# A minibinder against a DUF3768 domain-containing protein

The site on this alphaproteobacterial DUF3768 domain-containing protein poses a mixed chemical problem. Its helices present leucine, valine, proline and alanine, while the neighboring strand and glycine-rich loops expose backbone groups that can form hydrogen bonds. A binder has to cover a nonpolar surface without stranding those polar groups.

Target sequence: MQSRNEDACLPSNNDRSARIRQLNDALRTGNGEGQLLVTPGVLNLANGTLPVVIALLHGFDDFSDDNDPHGEHDFGAFNYRGEKLFWKINYYDRSLRFGSDDPANPAITTRVLTLLLAREY

Starting binder sequence: QIIIAEEDGFPIFYDENGDGVVITLPKNFTREQLERLLRNLKKQLEKISPEERPALRALIDMVERALQ

Folding the sequences together gives this model.
């Protein structure tokens, strides 16, 4: 067991990244706390198919070392109706005025996932 | 928050930047919102391509579980 040394000294960076990934995955899949923002460009692209776009977001799993080097699952891209979409999770404090002091701590963090066209980025 | 519009069964609130805010499924929807969403999802299922149906069915299943 390795947990004793980590418990006695400092939290592991792997544990922190895994905690952030878990919270991010929960928001993306509709199982967690946060906000989902959809830009006017994405609303126009969806044109009556917004549920399909959200369902594709829920099922997104195209993470790799190249596009997700820290394993936090905070950004991704997929194609829909010939357009490239990005999604990105940002971490704010609970007042939404400043960035969060600790994205691994949901008690002081508001997660906001924004779904946007690549050209809006 | 005041519901300003519905987009395909999703309650959407526009913020000061013009972005639509979609509330988090399904834990933040009222039962009435879930029922309306479910009806719209089933209509969408009839119209979408076969390749997109599995994703939409997963969302339908999630909403149905929330309604019991």

All structures and binding changes described here are computed by a model that scores predicted interfaces, and none is measured.

The starting binder has 68 residues. Its third strand pairs with the target's strand at L36 and V38, while its first two strands reach target L43, L50, P51 and I54. Its two helices lie against the target surface running from T49 to H58. Each trial modifies the best design so far and is compared with it.

## The binder's connecting loop and first strand

Trial 1 makes N28E, in the loop after the binder's third strand, and predicted affinity falls sharply. N28 has no stable contact with the target, and the variant cannot be placed with confidence. The contacts do not explain the loss, although the added charge may disturb the loop. The substitution is dropped.

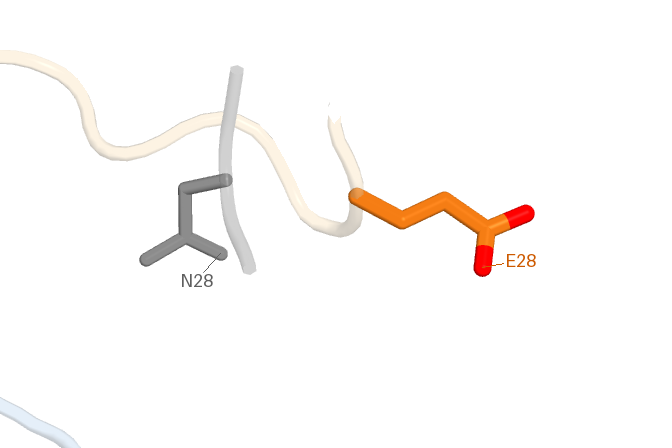
N28E laid onto the earlier design's pose, with the old side chain gray, the new one orange, and no target residue (blue in the close-ups) near enough to draw. Dashes in these pictures mark polar contacts in a single prediction; the text counts only contacts that most of the models share.

Trial 2 introduces E6I in the first strand, which is predicted to impair binding severely. E6 also lacks a persistent target contact, and again no reliable complex emerges. Isoleucine generally suits strands, but that preference is evidently not enough here, and the cause is unclear. The starting design stands.

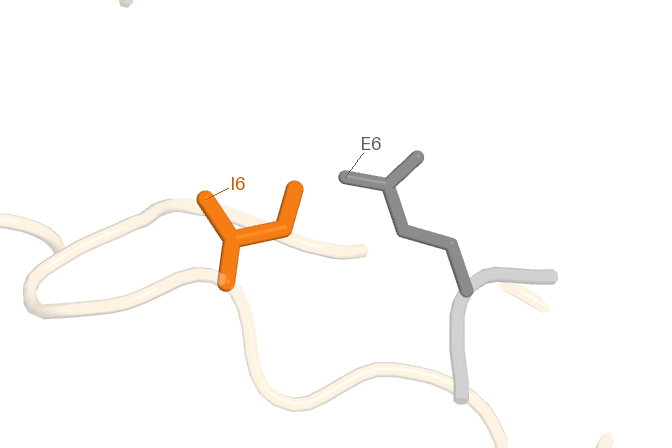
E6I laid onto the earlier design's pose, with no target residue close enough to show.

## The helical face and the adjoining strand

In trial 3, Q44M in the binder's first helix improves predicted binding. Glutamine hydrogen-bonds to the backbone of target G48 and packs against T49. Methionine gives up that bond, keeps T49 and reaches P51. Elsewhere, binder V21 gains contact with target L43, and binder E52 gains a hydrogen bond to target Y80. A flexible nonpolar chain against the proline ring is plausibly worth more than an exposed hydrogen bond. Q44M is carried forward.

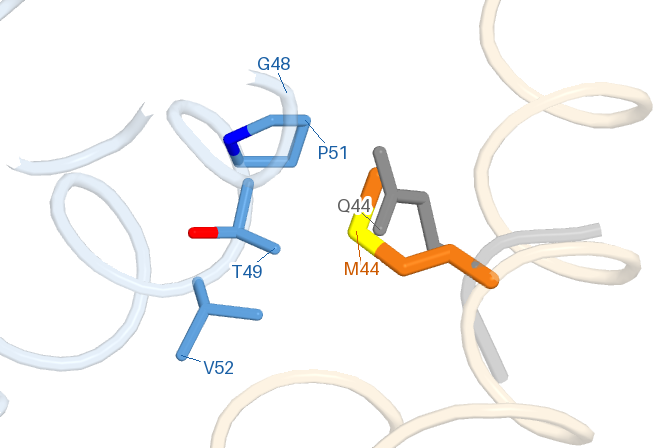
Q44M beside target G48, T49, P51 and V52.

Trial 4 combines V22R in the third strand with A55L in the second helix, and the pair is far inferior by the score. Beforehand, binder V22 rests on target Q35, and binder A55 on target A55 and L56. Afterwards, the model finds no dependable binding arrangement. Leucine could crowd a close approach between helices, or arginine could unsettle the strand, but the trial cannot separate these possibilities. Neither is kept.

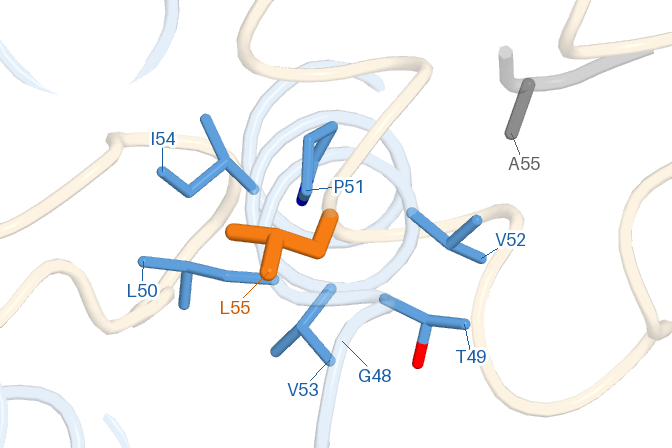
A55L laid onto the earlier design's pose, with target residues G48 through I54.

Trial 5 makes L56I in the binder's second helix, and predicted affinity falls. Both isomers pack against target P51 and V52, but with isoleucine, binder E52 loses its packing on target Y80 and binder A55 loses target L56. Branching closer to the backbone may shift the helix enough to loosen these neighbors. Leucine is retained.

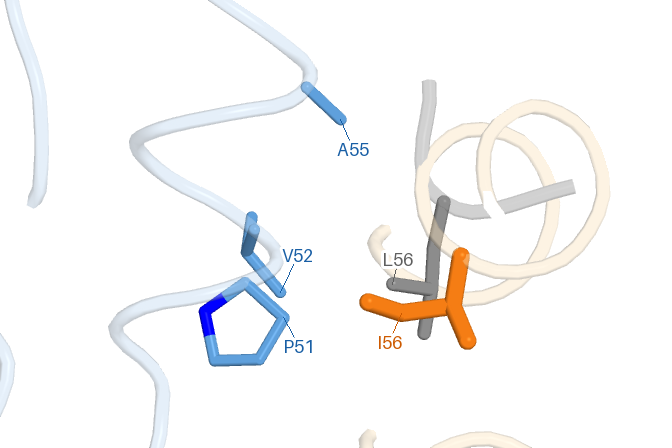
L56I against target P51, V52 and A55.

Trial 6 pairs L25M, in the loop after the third strand, with L56F, and predicted binding is greatly reduced. Binder L25 had touched target L27 and L36, and binder L56 had covered P51 and V52, whereas the variant has no trustworthy pose. Together with trial 5, this is consistent with a shape-sensitive fit at binder position 56, though the methionine may also contribute. Both are discarded.

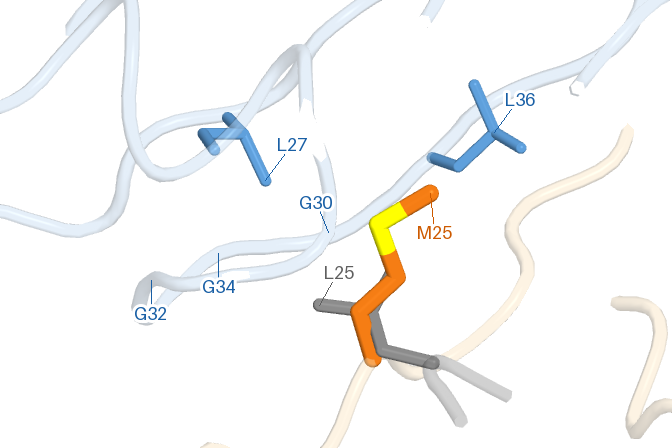
L25M near target L27, G30, G32, G34 and L36.

## The binder's sheet and its loops

Trial 7 shortens side chains in the first and third strands with I3V/I23V, and predicted affinity rises sharply. Binder position 3 has no regular target contact before or after. In the best design so far, it is position 23 that pairs backbone to backbone with target L36, and valine preserves both that bond and the packing on L36 and V38. The unchanged contacts do not account for the gain. Slightly smaller side chains may let the sheet settle better, but neither substitution can be credited alone. Both are carried forward.

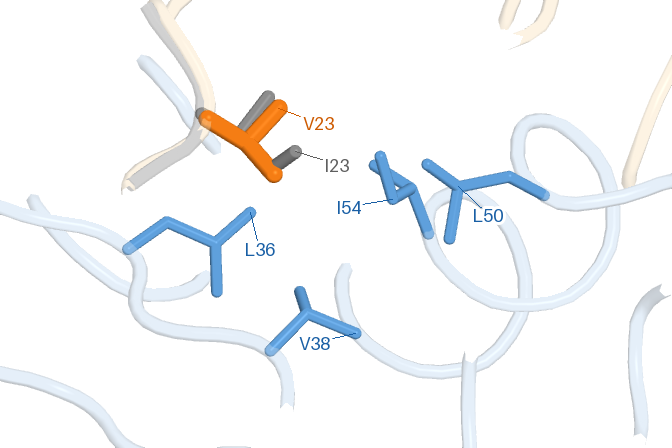
I23V with target L36, V38, L50 and I54.

Trial 8 replaces acids with amides through E7Q/D19N, in the first strand and the loop before the third, and is predicted to impair binding strongly. Binder E7 packs on target L43 and L50, while Q7 keeps L50 and hydrogen-bonds to the L43 backbone. Binder D19 grazes target T39 and P40, and N19 extends this light contact to V38 and L43. Meanwhile, binder V22, V23 and L25 lose their packing on target Q35, V38 and L36, respectively. The new interactions appear to come at the expense of the fit along the target's strand, and the pair is dropped.

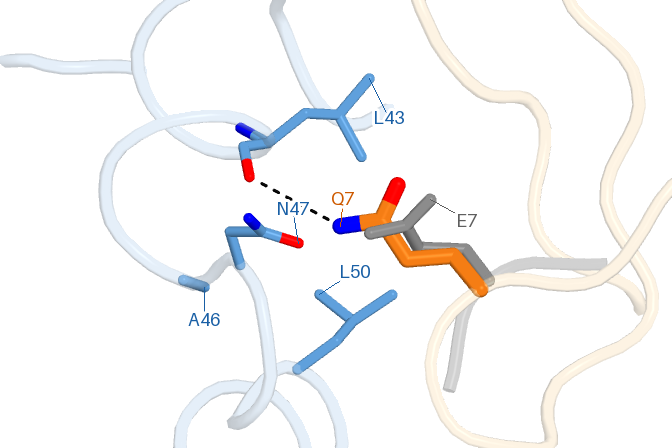
E7Q near target L43, A46, N47 and L50.

With D8E, in the loop after the first strand, trial 9 is much inferior by the score. Aspartate packs against target G48, L50 and P51 and hydrogen-bonds to the L50 backbone. Glutamate keeps G48 and P51 but loses L50 altogether, as does the neighboring binder E7. Since the charge is the same, length is the likely problem: an extra methylene would carry the carboxylate past its backbone partner. D8 stays.

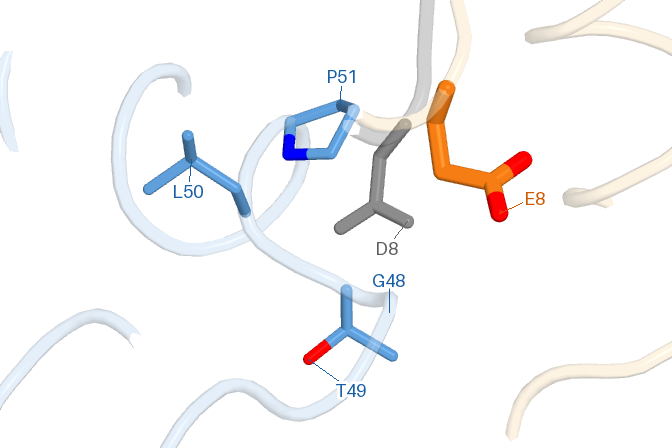
D8E beside target G48, T49, L50 and P51.

Trial 10 returns to the first strand with E7L, which is predicted to improve binding. Glutamate touches target L43 and L50, whereas leucine packs on L50 alone. The benefit probably lies in a better chemical match, since a hydrocarbon side chain can cover a leucine without drawing a charge out of water. The glutamine in trial 8 was also uncharged, but it was polar and came with another substitution. E7L joins the best design so far.

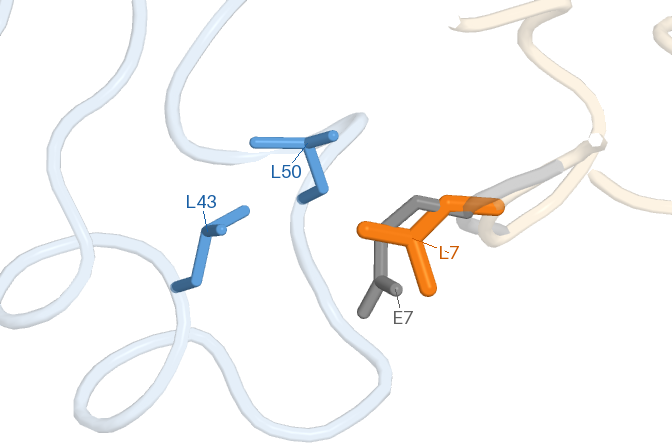
E7L facing target L43 and L50.

Trial 11 makes L25Q/K27R in the loop after the third strand, and predicted binding is essentially unchanged. Binder Q25 trades leucine's packing on target L27 for hydrogen bonds to the L27 backbone and to H58, along with packing on L36. Binder R27 stays against target N31 and G32 but lacks lysine's salt bridge to E33. The hydrogen bond from binder E52 to target Y80 also disappears. Gains and losses may roughly cancel, and the pair is not adopted.

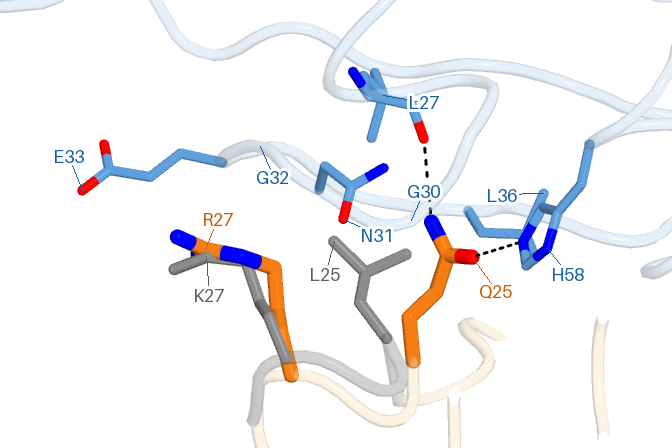
L25Q and K27R among target L27, G30, N31, G32, E33, L36 and H58.

## The rim of the helical face

In trial 12, N40Y in the first helix makes predicted affinity fall steeply. Binder N40 only brushes target P51, while tyrosine reaches the G48 backbone with a hydrogen bond. Binder M62 gains contact with target G30, but binder L25 loses target L27 and binder L59 loses target A55. These distant changes suggest that accommodating the ring displaces the binder, sacrificing nonpolar packing. The substitution is rejected.

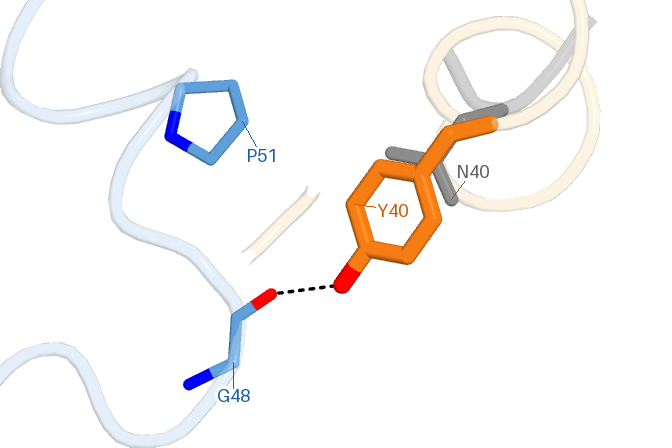
N40Y near target G48 and P51.

Trial 13 combines L25Q with M62R in the second helix, and predicted binding is reduced. Binder Q25 again hydrogen-bonds to the backbone of target L27 in place of packing on it. Binder R62 exchanges methionine's packing on target H58 for hydrogen bonds to H58, N31 and the T29 backbone. Binder V23 also loses target V38. The added polar bonds apparently do not repay the lost packing. L25Q was tolerated in trial 11, which casts suspicion on M62R without isolating it. Neither is retained.

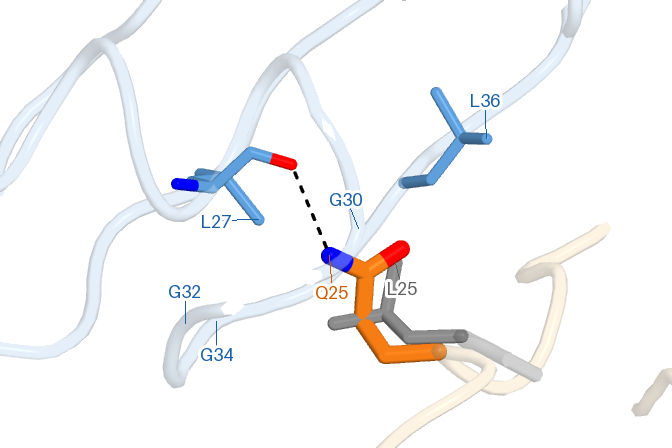
L25Q with target L27, G30, G32, G34 and L36.

Trial 14 tests P54A in the second helix and leaves predicted affinity about level. Neither residue makes a lasting contact with the target, and the proline ring seems dispensable at this point early in the helix. With no clear gain, P54 remains.

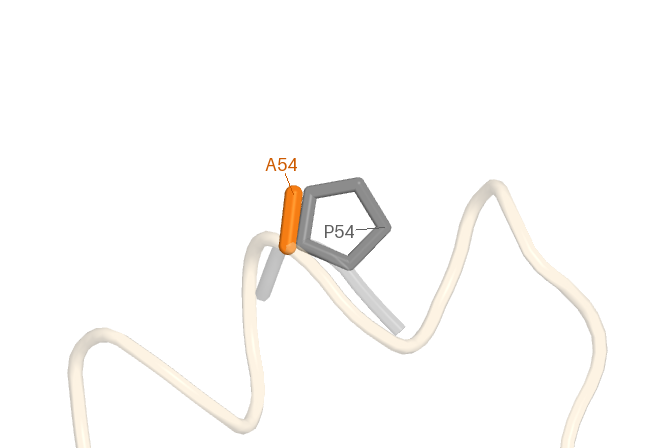
P54A, with no target residue close enough to show.

E46P, in the first helix, is predicted in trial 15 to impair binding heavily. Binder E46 has no consistent target contact, yet the variant yields no credible pose. Proline lacks the amide hydrogen needed within a helix, so it may distort the segment that presents binder L41 and M44. It is not kept.

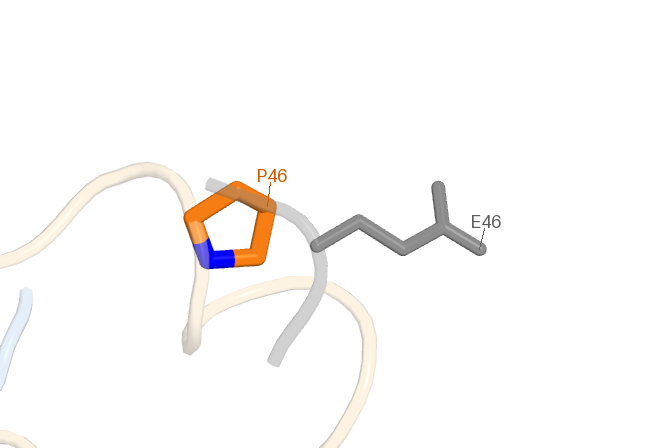
E46P laid onto the earlier design's pose, with no target residue near enough to draw.

Trial 16 joins K27R in the loop with N40Y in the first helix, and is far inferior by the score. Binder R27 preserves the contacts with target N31 and G32 and the salt bridge to E33, and also packs on E33. Binder Y40 again replaces a glancing contact with target P51 by a hydrogen bond to the G48 backbone. As in trial 12, binder L25 and L59 lose target L27 and A55. That repeated pattern points to the tyrosine, which arginine does not rescue. Both are dropped.

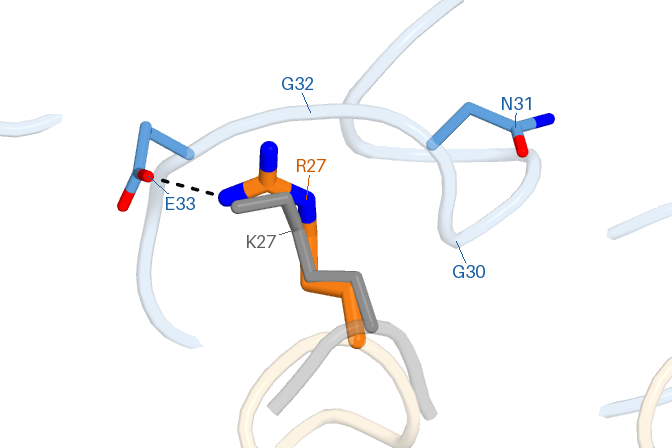
K27R against target G30, N31, G32 and E33.

## The whole interface

The best design overall comes from trial 10 and carries I3V/E7L/I23V/Q44M. Its predicted binding is greatly improved over the start, and its interface is modelled with confidence.

Final binder sequence: QIVIAELDGFPIFYDENGDGVVVTLPKNFTREQLERLLRNLKKMLEKISPEERPALRALIDMVERALQ

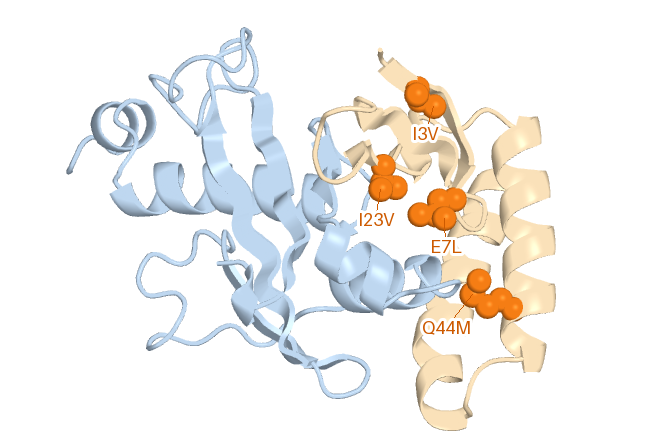
The final complex, with the target pale blue, the binder pale orange, and side chains that differ from the start as orange spheres.

The predictions favor nonpolar side chains of well-matched size around target L50, P51 and V52. Binder L7 covers L50, binder F10, L41, M44, L56 and L59 surround P51, and binder I48 rests on V52. Binder A55 and M62 extend this surface to target A55, L56 and H58. Along the target's strand, the favored design uses compact valines, with binder V21 and V23 pairing with the backbones of target V38 and L36.

Polar groups fit in specific places. Binder position 8 favors a short aspartate that reaches the target L50 backbone. Binder K27 forms a salt bridge with target E33, and binder E52 engages target Y80 and R81, although the value of these bonds is not tested in isolation.

The predictions disfavor glutamate at binder position 8, tyrosine at 40, isoleucine at 56 and proline at 46. They also disfavor N28E and E6I, so a position without target contacts is not necessarily free to change. Above all, they favor preserving close nonpolar packing over adding hydrogen bonds at its expense.